# Designing an antibody Fv against a PIN-family protein

The target is a putative bacterial toxin-antitoxin system toxin component of the PIN family.

Target sequence: MYICYHLLMKIVIDTSVWISALITKDSKARELLRLVFQGKLYPQISEALFREYEDVMKRKKIQNLTPLNQLEQNELFEAYLFTCEWNEIYYMWRPNLKDENDNFVVELAVASGAEALITYNVKDFKNAELIFKHKIITPEDFIKEML

Starting Fv, numbered sequentially along each chain: VH: EVKLEESGGGLVQPGGSMKLSCAASGFDIFRALYDWVRQSPEKGLEWVAEIGDLEVPGAIHYAESVKGRFTVSRDDSKSSVYLQMNSLRAEDTGIYYCSGVRGLYWGQGTLVTVSA VL: QVVLTQSPGIMSASPGEKVTITCSASSSVRIIYWFQQKPGTSPKLWIYSTSRLASGVPARFRGSGSGTSYSLTISRMEAEDAATYYCQQRSSYPLTFGGGTKLEIK

In silico complex, binder last:
Amino acid sequence: MYICYHLLMKIVIDTSVWISALITKDSKARELLRLVFQGKLYPQISEALFREYEDVMKRKKIQNLTPLNQLEQNELFEAYLFTCEWNEIYYMWRPNLKDENDNFVVELAVASGAEALITYNVKDFKNAELIFKHKIITPEDFIKEML
Amino acid sequence: EVKLEESGGGLVQPGGSMKLSCAASGFDIFRALYDWVRQSPEKGLEWVAEIGDLEVPGAIHYAESVKGRFTVSRDDSKSSVYLQMNSLRAEDTGIYYCSGVRGLYWGQGTLVTVSA
Amino acid sequence: QVVLTQSPGIMSASPGEKVTITCSASSSVRIIYWFQQKPGTSPKLWIYSTSRLASGVPARFRGSGSGTSYSLTISRMEAEDAATYYCQQRSSYPLTFGGGTKLEIK
Repeated sequence: MYICYHLLMKIVIDTSVWISALITKDSKARELLRLVFQGKLYPQISEALFREYEDVMKRKKIQNLTPLNQLEQNELFEAYLFTCEWNEIYYMWRPNLKDENDNFVVELAVASGAEALITYNVKDFKNAELIFKHKIITPEDFIKEML
Repeated sequence: EVKLEESGGGLVQPGGSMKLSCAASGFDIFRALYDWVRQSPEKGLEWVAEIGDLEVPGAIHYAESVKGRFTVSRDDSKSSVYLQMNSLRAEDTGIYYCSGVRGLYWGQGTLVTVSA
Repeated sequence: QVVLTQSPGIMSASPGEKVTITCSASSSVRIIYWFQQKPGTSPKLWIYSTSRLASGVPARFRGSGSGTSYSLTISRMEAEDAATYYCQQRSSYPLTFGGGTKLEIK
């Protein structure tokens, strides 16, 4: 075995945090992205999360709220996707699983080995603590507690 | 649009010193990780040094072949990154690139020739 | 240090041929990045996270692999694909590149 190991903390940034970074210039969500671009955090992504980011970014409400023009949004998104580790999540369709549509983010956090799922909607993920053993946490609390 | 431009290359004698600059312009949220990468016909692309946010521990790394001789630094007020090269050797000859965001952005390169 | 060995060092392909370039790592890495470089220009990010095409890269390109064995494949060679391709690992310092593969058009 060799090595390696330059350890970066694996995280999942959910769509609420991504959108906050698009809208609010001096937010803790933007500070997280600076840490990502600095190479201190290793964001995890899947096809499902990527598509959700794309879908939400296109919404008129979000476009009206962001101060970024379309070129800046595209540059930020492409740069962020470049920093991510892409995970192939094998989503077996199980009849009668009544998981909420947002559980793909928790599945990504488990499958990737993320140390934190970072979200502004912590309450929406309360039941996820049964399968994800690490932190489900806001950007503000993540920066305070885990860095 | 993010742009990187290197400068400061030229001819230098073995044992000499030279300082390269990389000026960055464009979207400032990418104030991030910068790498110096050099290229020669004999070795192809070779990573040299990396500098990130100096307020974060472990922001600076060097290739073994340059450690102790090269110093990377940054001046955010000028949006610039620097590579101070001392005790230069013939094998340091090459085109030196500044690269940002882990290789998403590259400058045009500046030639450094170390020759008697 | 992780040594990346690319094979072949140089090759030619006719238009329409399938091309495969390999990158072998001396120890396991999590992902591989690929860069394209044409003479007189800077490297360009081509494939990241082993299999994701950078913006503007034609769909005929594919990246694959895991562990110590990675490849870049062109399903149908085109003249504009003639370039040198470098793989890179960023799993451990020092960051390392492969020696490059020069791909020529016949």

All structures and binding effects here are computed, and none has been tested experimentally.

## H:Phe30Tyr, H:Tyr105Ala, L:Tyr33Leu, L:Arg52Val

H: and L: mark the binder's heavy and light chains; unprefixed residues are the target's. Each candidate modifies the template, the best design so far.

This one changes H:phenylalanine 30 to tyrosine, H:tyrosine 105 to alanine, L:tyrosine 33 to leucine and L:arginine 52 to valine. H:Phe30 rests on Phe37, Glu75, Leu76 and Ala79, H:Tyr105 grazes Glu75, L:Tyr33 touches Phe82, and L:Arg52 meets Trp86 and salt-bridges Glu47. Is this a worse binder than the template?

Yes, it is predicted to bind far worse. No reliable pose emerges, so the contacts cannot identify a culprit.

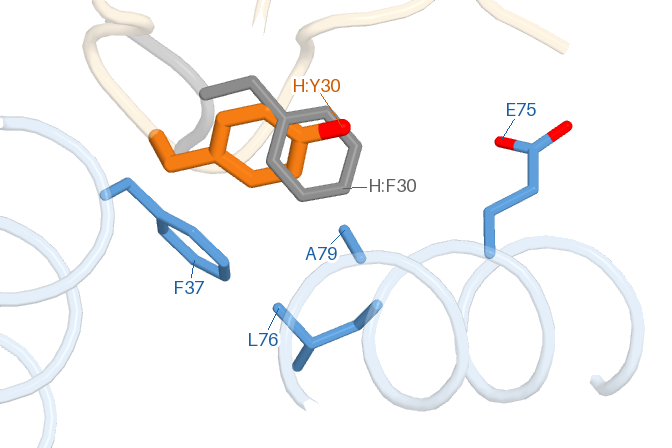
H:Phe30Tyr near Phe37, Glu75, Leu76 and Ala79, with the old side chain gray, the new one orange and the target blue. These views use one predicted model apiece and draw its polar contacts as dashes; the text follows the consensus of the predictions, so the two can differ.

## H:Arg102Tyr

H:Arg102, in CDR-H3, lies against Phe82. Does changing H:arginine 102 to tyrosine weaken binding?

No, predicted binding looks unaffected, and the template stays. Tyrosine touches Phe82 and Thr83 and hydrogen-bonds to the backbone of Val36 and Gly39. Losing the H:Leu33–Gln38 and H:Val101–Phe37 contacts may cancel that gain.

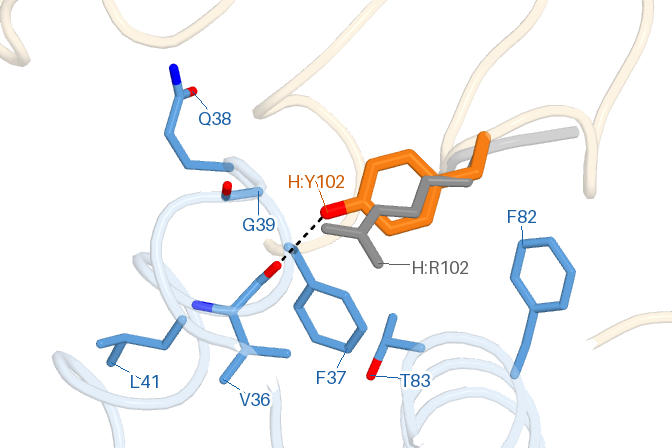
H:Arg102Tyr among Val36, Gly39, Phe82 and Thr83.

## H:Val56Asn, H:Arg102Pro, L:Tyr48Arg

Here H:valine 56 goes to asparagine, H:arginine 102 to proline and L:tyrosine 48 to arginine. The originals touch Lys40, Phe82, and both Leu81 and Phe82, respectively. Would this variant bind more weakly or more strongly?

Much more weakly, the prediction says, with no dependable pose. Proline may distort CDR-H3, or arginine may sit poorly on a hydrophobic patch.

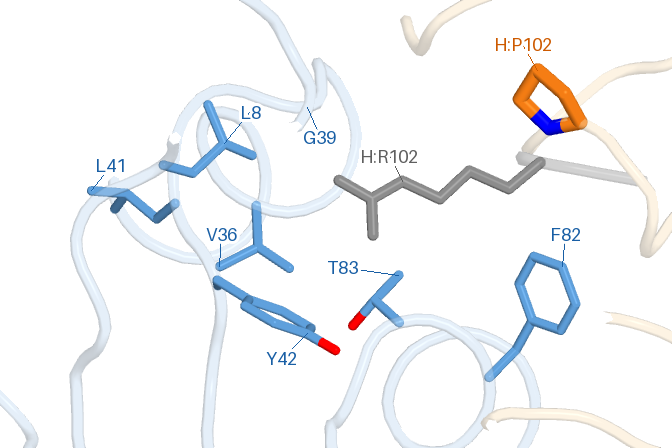
H:Arg102Pro near Val36, Gly39, Phe82 and Thr83.

## H:Val101Leu

H:Val101, in CDR-H3, contacts Phe37. Is the binder worse after changing H:valine 101 to leucine?

No, it is predicted to bind better and becomes the template. Leucine reaches both Phe37 and Phe82, while H:Arg102 leaves Phe82. The longer hydrophobic side chain probably fills the space between the two rings better.

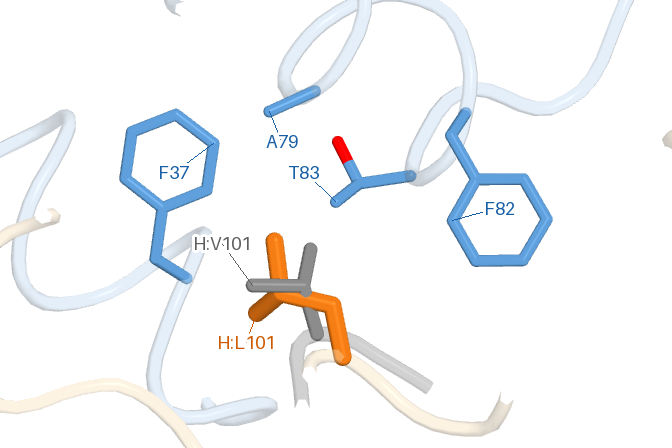
H:Val101Leu beside Phe37 and Phe82.

## H:Phe30Asp, H:Gly52His, H:Pro57Asp

This candidate changes H:phenylalanine 30 to aspartate, H:glycine 52 to histidine and H:proline 57 to aspartate. H:Phe30 now lies on Phe37 and Leu76, H:Gly52 brushes Gln38, and the H:Pro57 backbone hydrogen-bonds to Lys40. Do these replacements weaken binding?

Yes, greatly, in the model. The pose shifts: H:His52 bonds to the Gln38 backbone, but H:Asp57 only grazes Ile3 and H:Asp30 holds no lasting contact. A carboxylate is probably a poor substitute for a ring on hydrophobic residues.

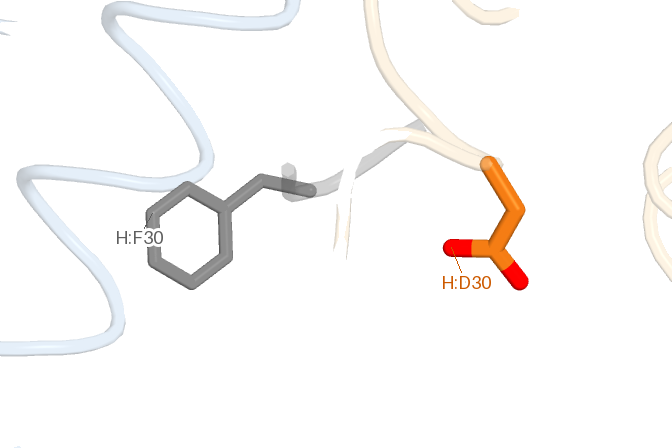
H:Phe30Asp, with the old binder laid onto the new pose.

## H:Arg31Trp, H:Leu101Met, L:Arg30Tyr, L:Ser91Phe

The replacements are H:arginine 31 to tryptophan, H:leucine 101 to methionine, L:arginine 30 to tyrosine and L:serine 91 to phenylalanine. H:Arg31 bonds to Gln38 through its backbone, and H:Leu101 spans Phe37 and Phe82. L:Arg30 touches Tyr42, while L:Ser91 has no stable partner. The arginines sit near like charges, Arg34 and Lys10. Would binding be weaker or stronger?

Much weaker, by prediction. The binder shifts, H:Trp31 lands on Leu76, H:Met101 keeps only Phe37, and neither new light-chain ring finds a partner. Lost contacts seem to outweigh any relief from repulsion.

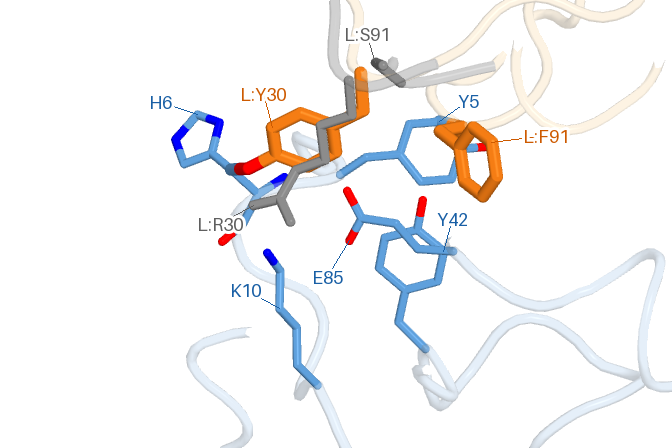
L:Arg30Tyr and L:Ser91Phe near His6, Lys10 and Tyr42.

## H:Phe30Ser

H:Phe30, in CDR-H1, covers Phe37 and Leu76. Is the binder worse after changing H:phenylalanine 30 to serine?

Yes, its computed binding is far worse. Serine makes no persistent contact, and H:Asp53 loses its backbone bond to Gln38. This lone replacement suggests that the ring is a hydrophobic anchor, which a small polar group cannot supply.

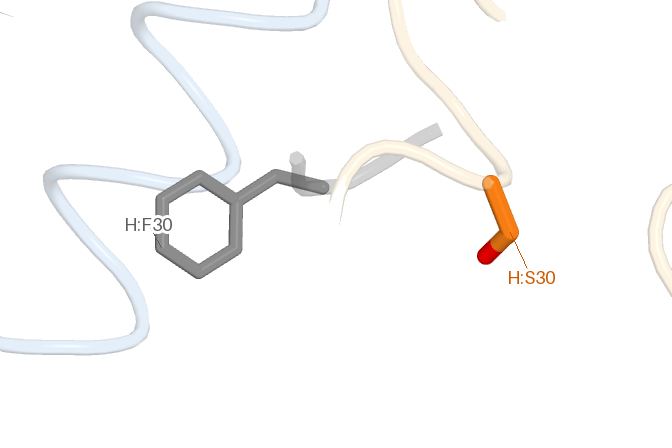
H:Phe30Ser, with the old binder superposed on the new pose.

## H:Asp28Leu, H:Ala32Ile, L:Leu95Pro

Now H:aspartate 28 goes to leucine, H:alanine 32 to isoleucine and L:leucine 95 to proline. Only H:Ala32 reaches the target, lightly touching Gln38. Does this weaken binding?

No, it strengthens predicted binding, and all three enter the template. Their own contacts are unchanged, while H:Phe30 gains the target's Leu33 and H:Phe27 loses Leu76. CDR-H1 may settle differently, but the contacts offer no clear explanation.

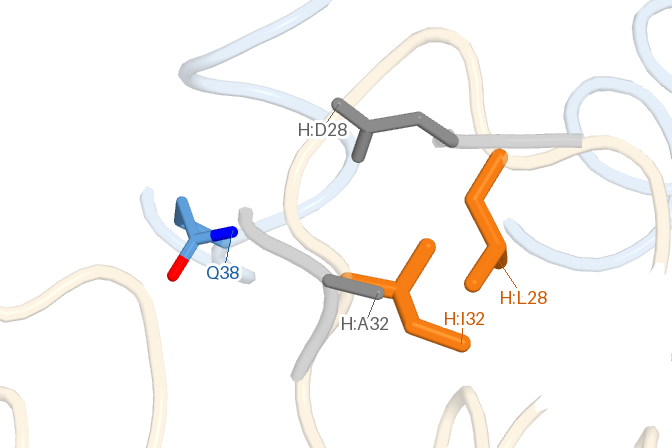
H:Ala32Ile and H:Asp28Leu, shown with Gln38.

## L:Tyr33Leu, L:Arg90Phe, L:Tyr93Phe, L:Pro95Ile

This candidate changes L:tyrosine 33 to leucine, L:arginine 90 to phenylalanine, L:tyrosine 93 to phenylalanine and L:proline 95 to isoleucine. L:Tyr33 touches Phe82; the other three, in CDR-L3, have no regular contact. Would it bind more weakly or more strongly?

More strongly, the model suggests, so it becomes the template. L:Leu33 keeps Phe82 and the others still lack partners, leaving the gain unexplained. L:Tyr33Leu also appeared in the first candidate, so a poor combination can contain an acceptable replacement.

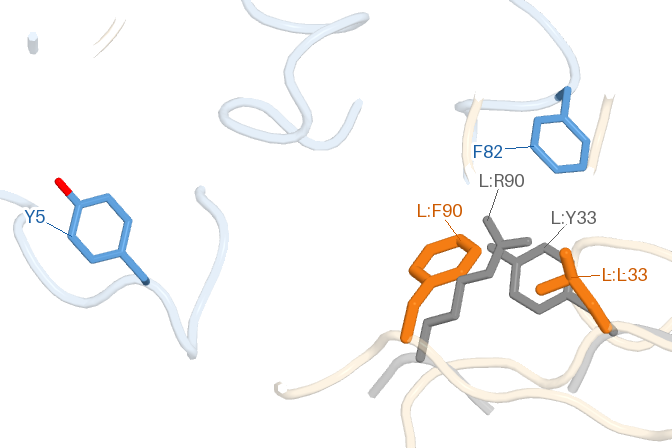
L:Tyr33Leu and L:Arg90Phe with Tyr5 and Phe82.

## H:Phe27Arg, H:Leu33Tyr, L:Ile31Tyr

Here H:phenylalanine 27 goes to arginine, H:leucine 33 to tyrosine and L:isoleucine 31 to tyrosine. H:Phe27 lies across Leu68, Glu72 and Glu75, H:Leu33 meets Gln38, and L:Ile31 meets Glu85. Is the result a worse binder?

Yes, predicted binding falls sharply. H:Arg27 salt-bridges Glu72 but loses Leu68 and Glu75, H:Tyr33 adds a bond to the Gln38 backbone, and L:Tyr31 moves to Tyr42. Exposed polar bonds compete with water and may not repay the lost packing.

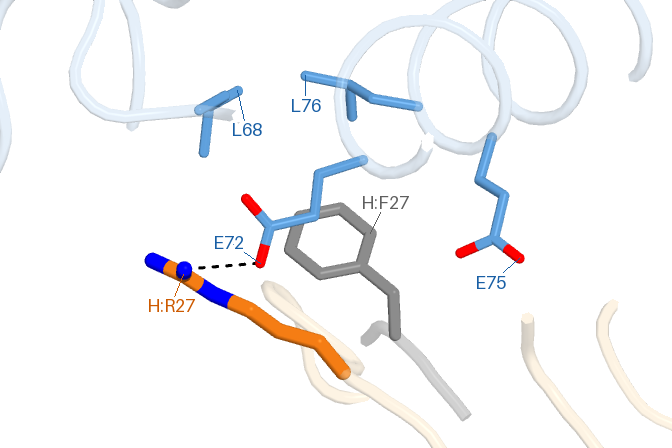
H:Phe27Arg near Leu68, Glu72, Glu75 and Leu76.

## H:Leu33Phe, L:Ser51Gly, L:Arg52Trp, L:Ser91Gln

The replacements are H:leucine 33 to phenylalanine, L:serine 51 to glycine, L:arginine 52 to tryptophan and L:serine 91 to glutamine. H:Leu33 touches Gln38, L:Ser51 has no partner, L:Arg52 engages Glu47 and Trp86, and L:Ser91 skims His6. Do they weaken binding?

Yes, by a wide predicted margin. H:Phe33 keeps Gln38, L:Gln91 presses on His6, and L:Arg30 gains a salt bridge to Glu85. L:Trp52 retains Trp86 but cannot pair with Glu47, one plausible cause; an aromatic ring at H:33 is another.

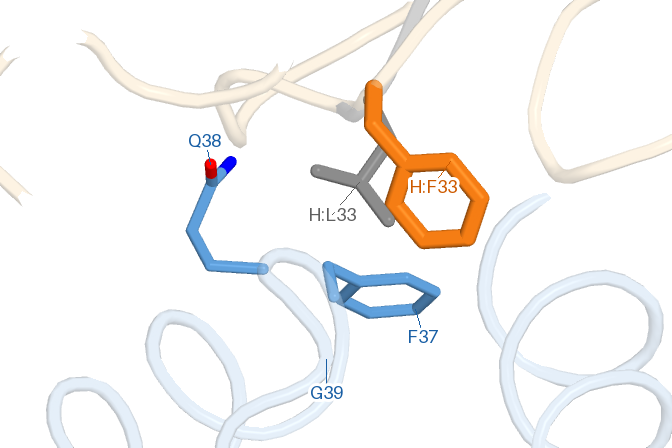
H:Leu33Phe beside Phe37, Gln38 and Gly39.

## H:Phe30Gly, H:Arg31Asp, H:Leu101Ile

This candidate changes H:phenylalanine 30 to glycine, H:arginine 31 to aspartate and H:leucine 101 to isoleucine. H:Phe30 now nestles among Arg30, Leu33, Arg34, Phe37 and Leu76, the H:Arg31 backbone bonds to Gln38, and H:Leu101 spans Phe37 and Phe82. Would binding be weaker or stronger?

Weaker, according to the model. H:Asp31 and H:Ile101 preserve their predecessors' contacts, but H:Gly30 keeps none, and H:Phe27 loses Glu72 and Glu75. The missing anchor is the likeliest reason.

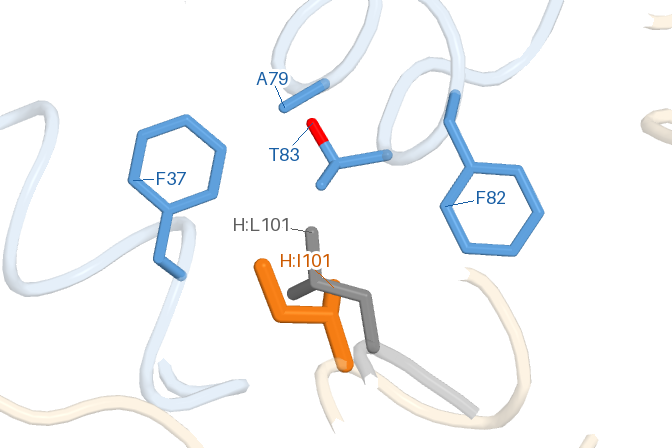
H:Leu101Ile beside Phe37, Ala79 and Phe82.

## H:Asp53Gln, H:Val56Gly, L:Arg52Leu

Here H:aspartate 53 goes to glutamine, H:valine 56 to glycine and L:arginine 52 to leucine. H:Asp53 salt-bridges Arg34 and contacts Gln38, H:Val56 rests on Lys40, and L:Arg52 engages Glu47 and Trp86. Is this a worse binder?

Yes, it is expected to bind far worse, and no trustworthy pose appears. Removing the charges behind both salt bridges may be responsible.

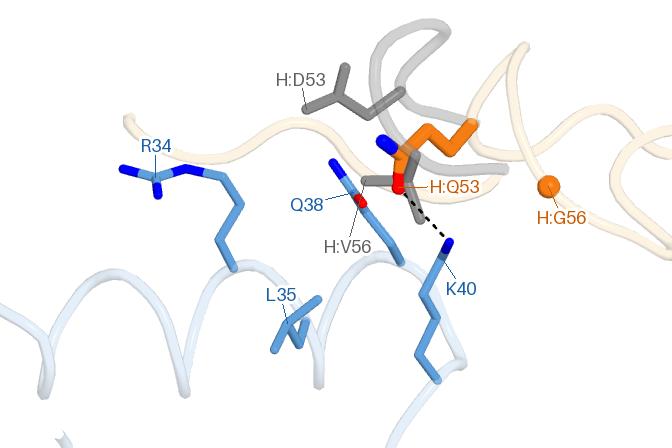
H:Asp53Gln and H:Val56Gly near Arg34, Gln38 and Lys40.

## H:Phe27Trp, H:Phe30Leu, H:Tyr105Phe

The replacements are H:phenylalanine 27 to tryptophan, H:phenylalanine 30 to leucine and H:tyrosine 105 to phenylalanine. H:Phe27 covers Leu68, Glu72 and Glu75, H:Phe30 fills its site around Phe37, and H:Tyr105 hydrogen-bonds to Glu75. Do they weaken binding?

Yes, predicted binding declines. H:Trp27 adds Leu76 and a hydrogen bond to Glu72, but H:Leu30 reaches only Leu33 and Phe37, and H:Phe105, lacking the hydroxyl, loses Glu75. Those losses probably outweigh the gains.

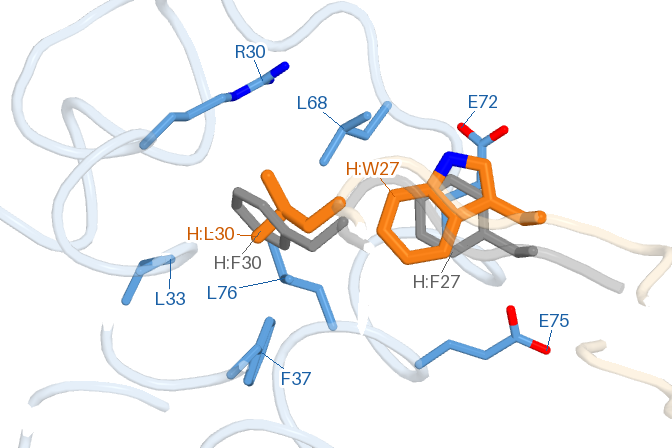
H:Phe30Leu and H:Phe27Trp with Leu33, Phe37, Leu68, Glu72, Glu75 and Leu76.

## The resulting design

The best design carries H:Asp28Leu, H:Ala32Ile, H:Val101Leu, L:Tyr33Leu, L:Arg90Phe, L:Tyr93Phe and L:Leu95Ile. It is predicted to bind far better than the starting Fv, with a confidently modeled interface.

Its sequence: VH: EVKLEESGGGLVQPGGSMKLSCAASGFLIFRILYDWVRQSPEKGLEWVAEIGDLEVPGAIHYAESVKGRFTVSRDDSKSSVYLQMNSLRAEDTGIYYCSGLRGLYWGQGTLVTVSA VL: QVVLTQSPGIMSASPGEKVTITCSASSSVRIILWFQQKPGTSPKLWIYSTSRLASGVPARFRGSGSGTSYSLTISRMEAEDAATYYCQQFSSFPITFGGGTKLEIK

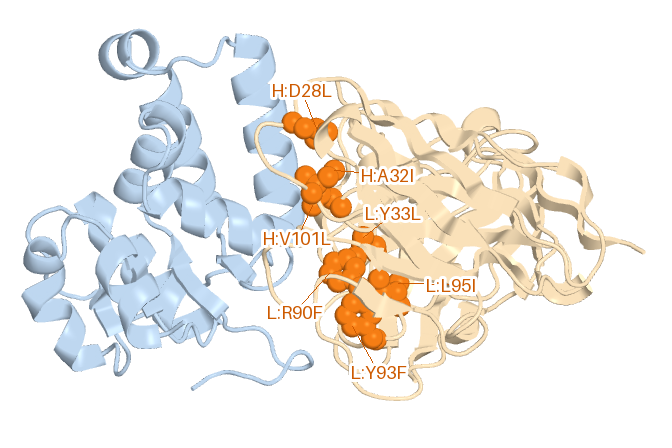
The final complex, with the target pale blue, the binder pale orange and side chains differing from the start as orange spheres.

## What this target wants

The predictions favor hydrophobic coverage of Phe37 and Phe82. The clearest choices are phenylalanine at H:30, nestled against Phe37 and Leu76, and leucine at H:101, spanning both rings. H:Leu104, L:Leu33, L:Leu45 and L:Tyr48 also surround Phe82, while H:Phe27 covers Leu68 and neighboring glutamates.

Around this core, they favor keeping aspartate at H:53 for Arg34, arginine at L:52 for Glu47 and tyrosine at H:105 for Glu75, although these were only changed in combination.

They discourage small or polar residues at H:30 and, more tentatively, aromatic residues at H:33, removing salt bridges, and trading broad packing for an exposed polar bond.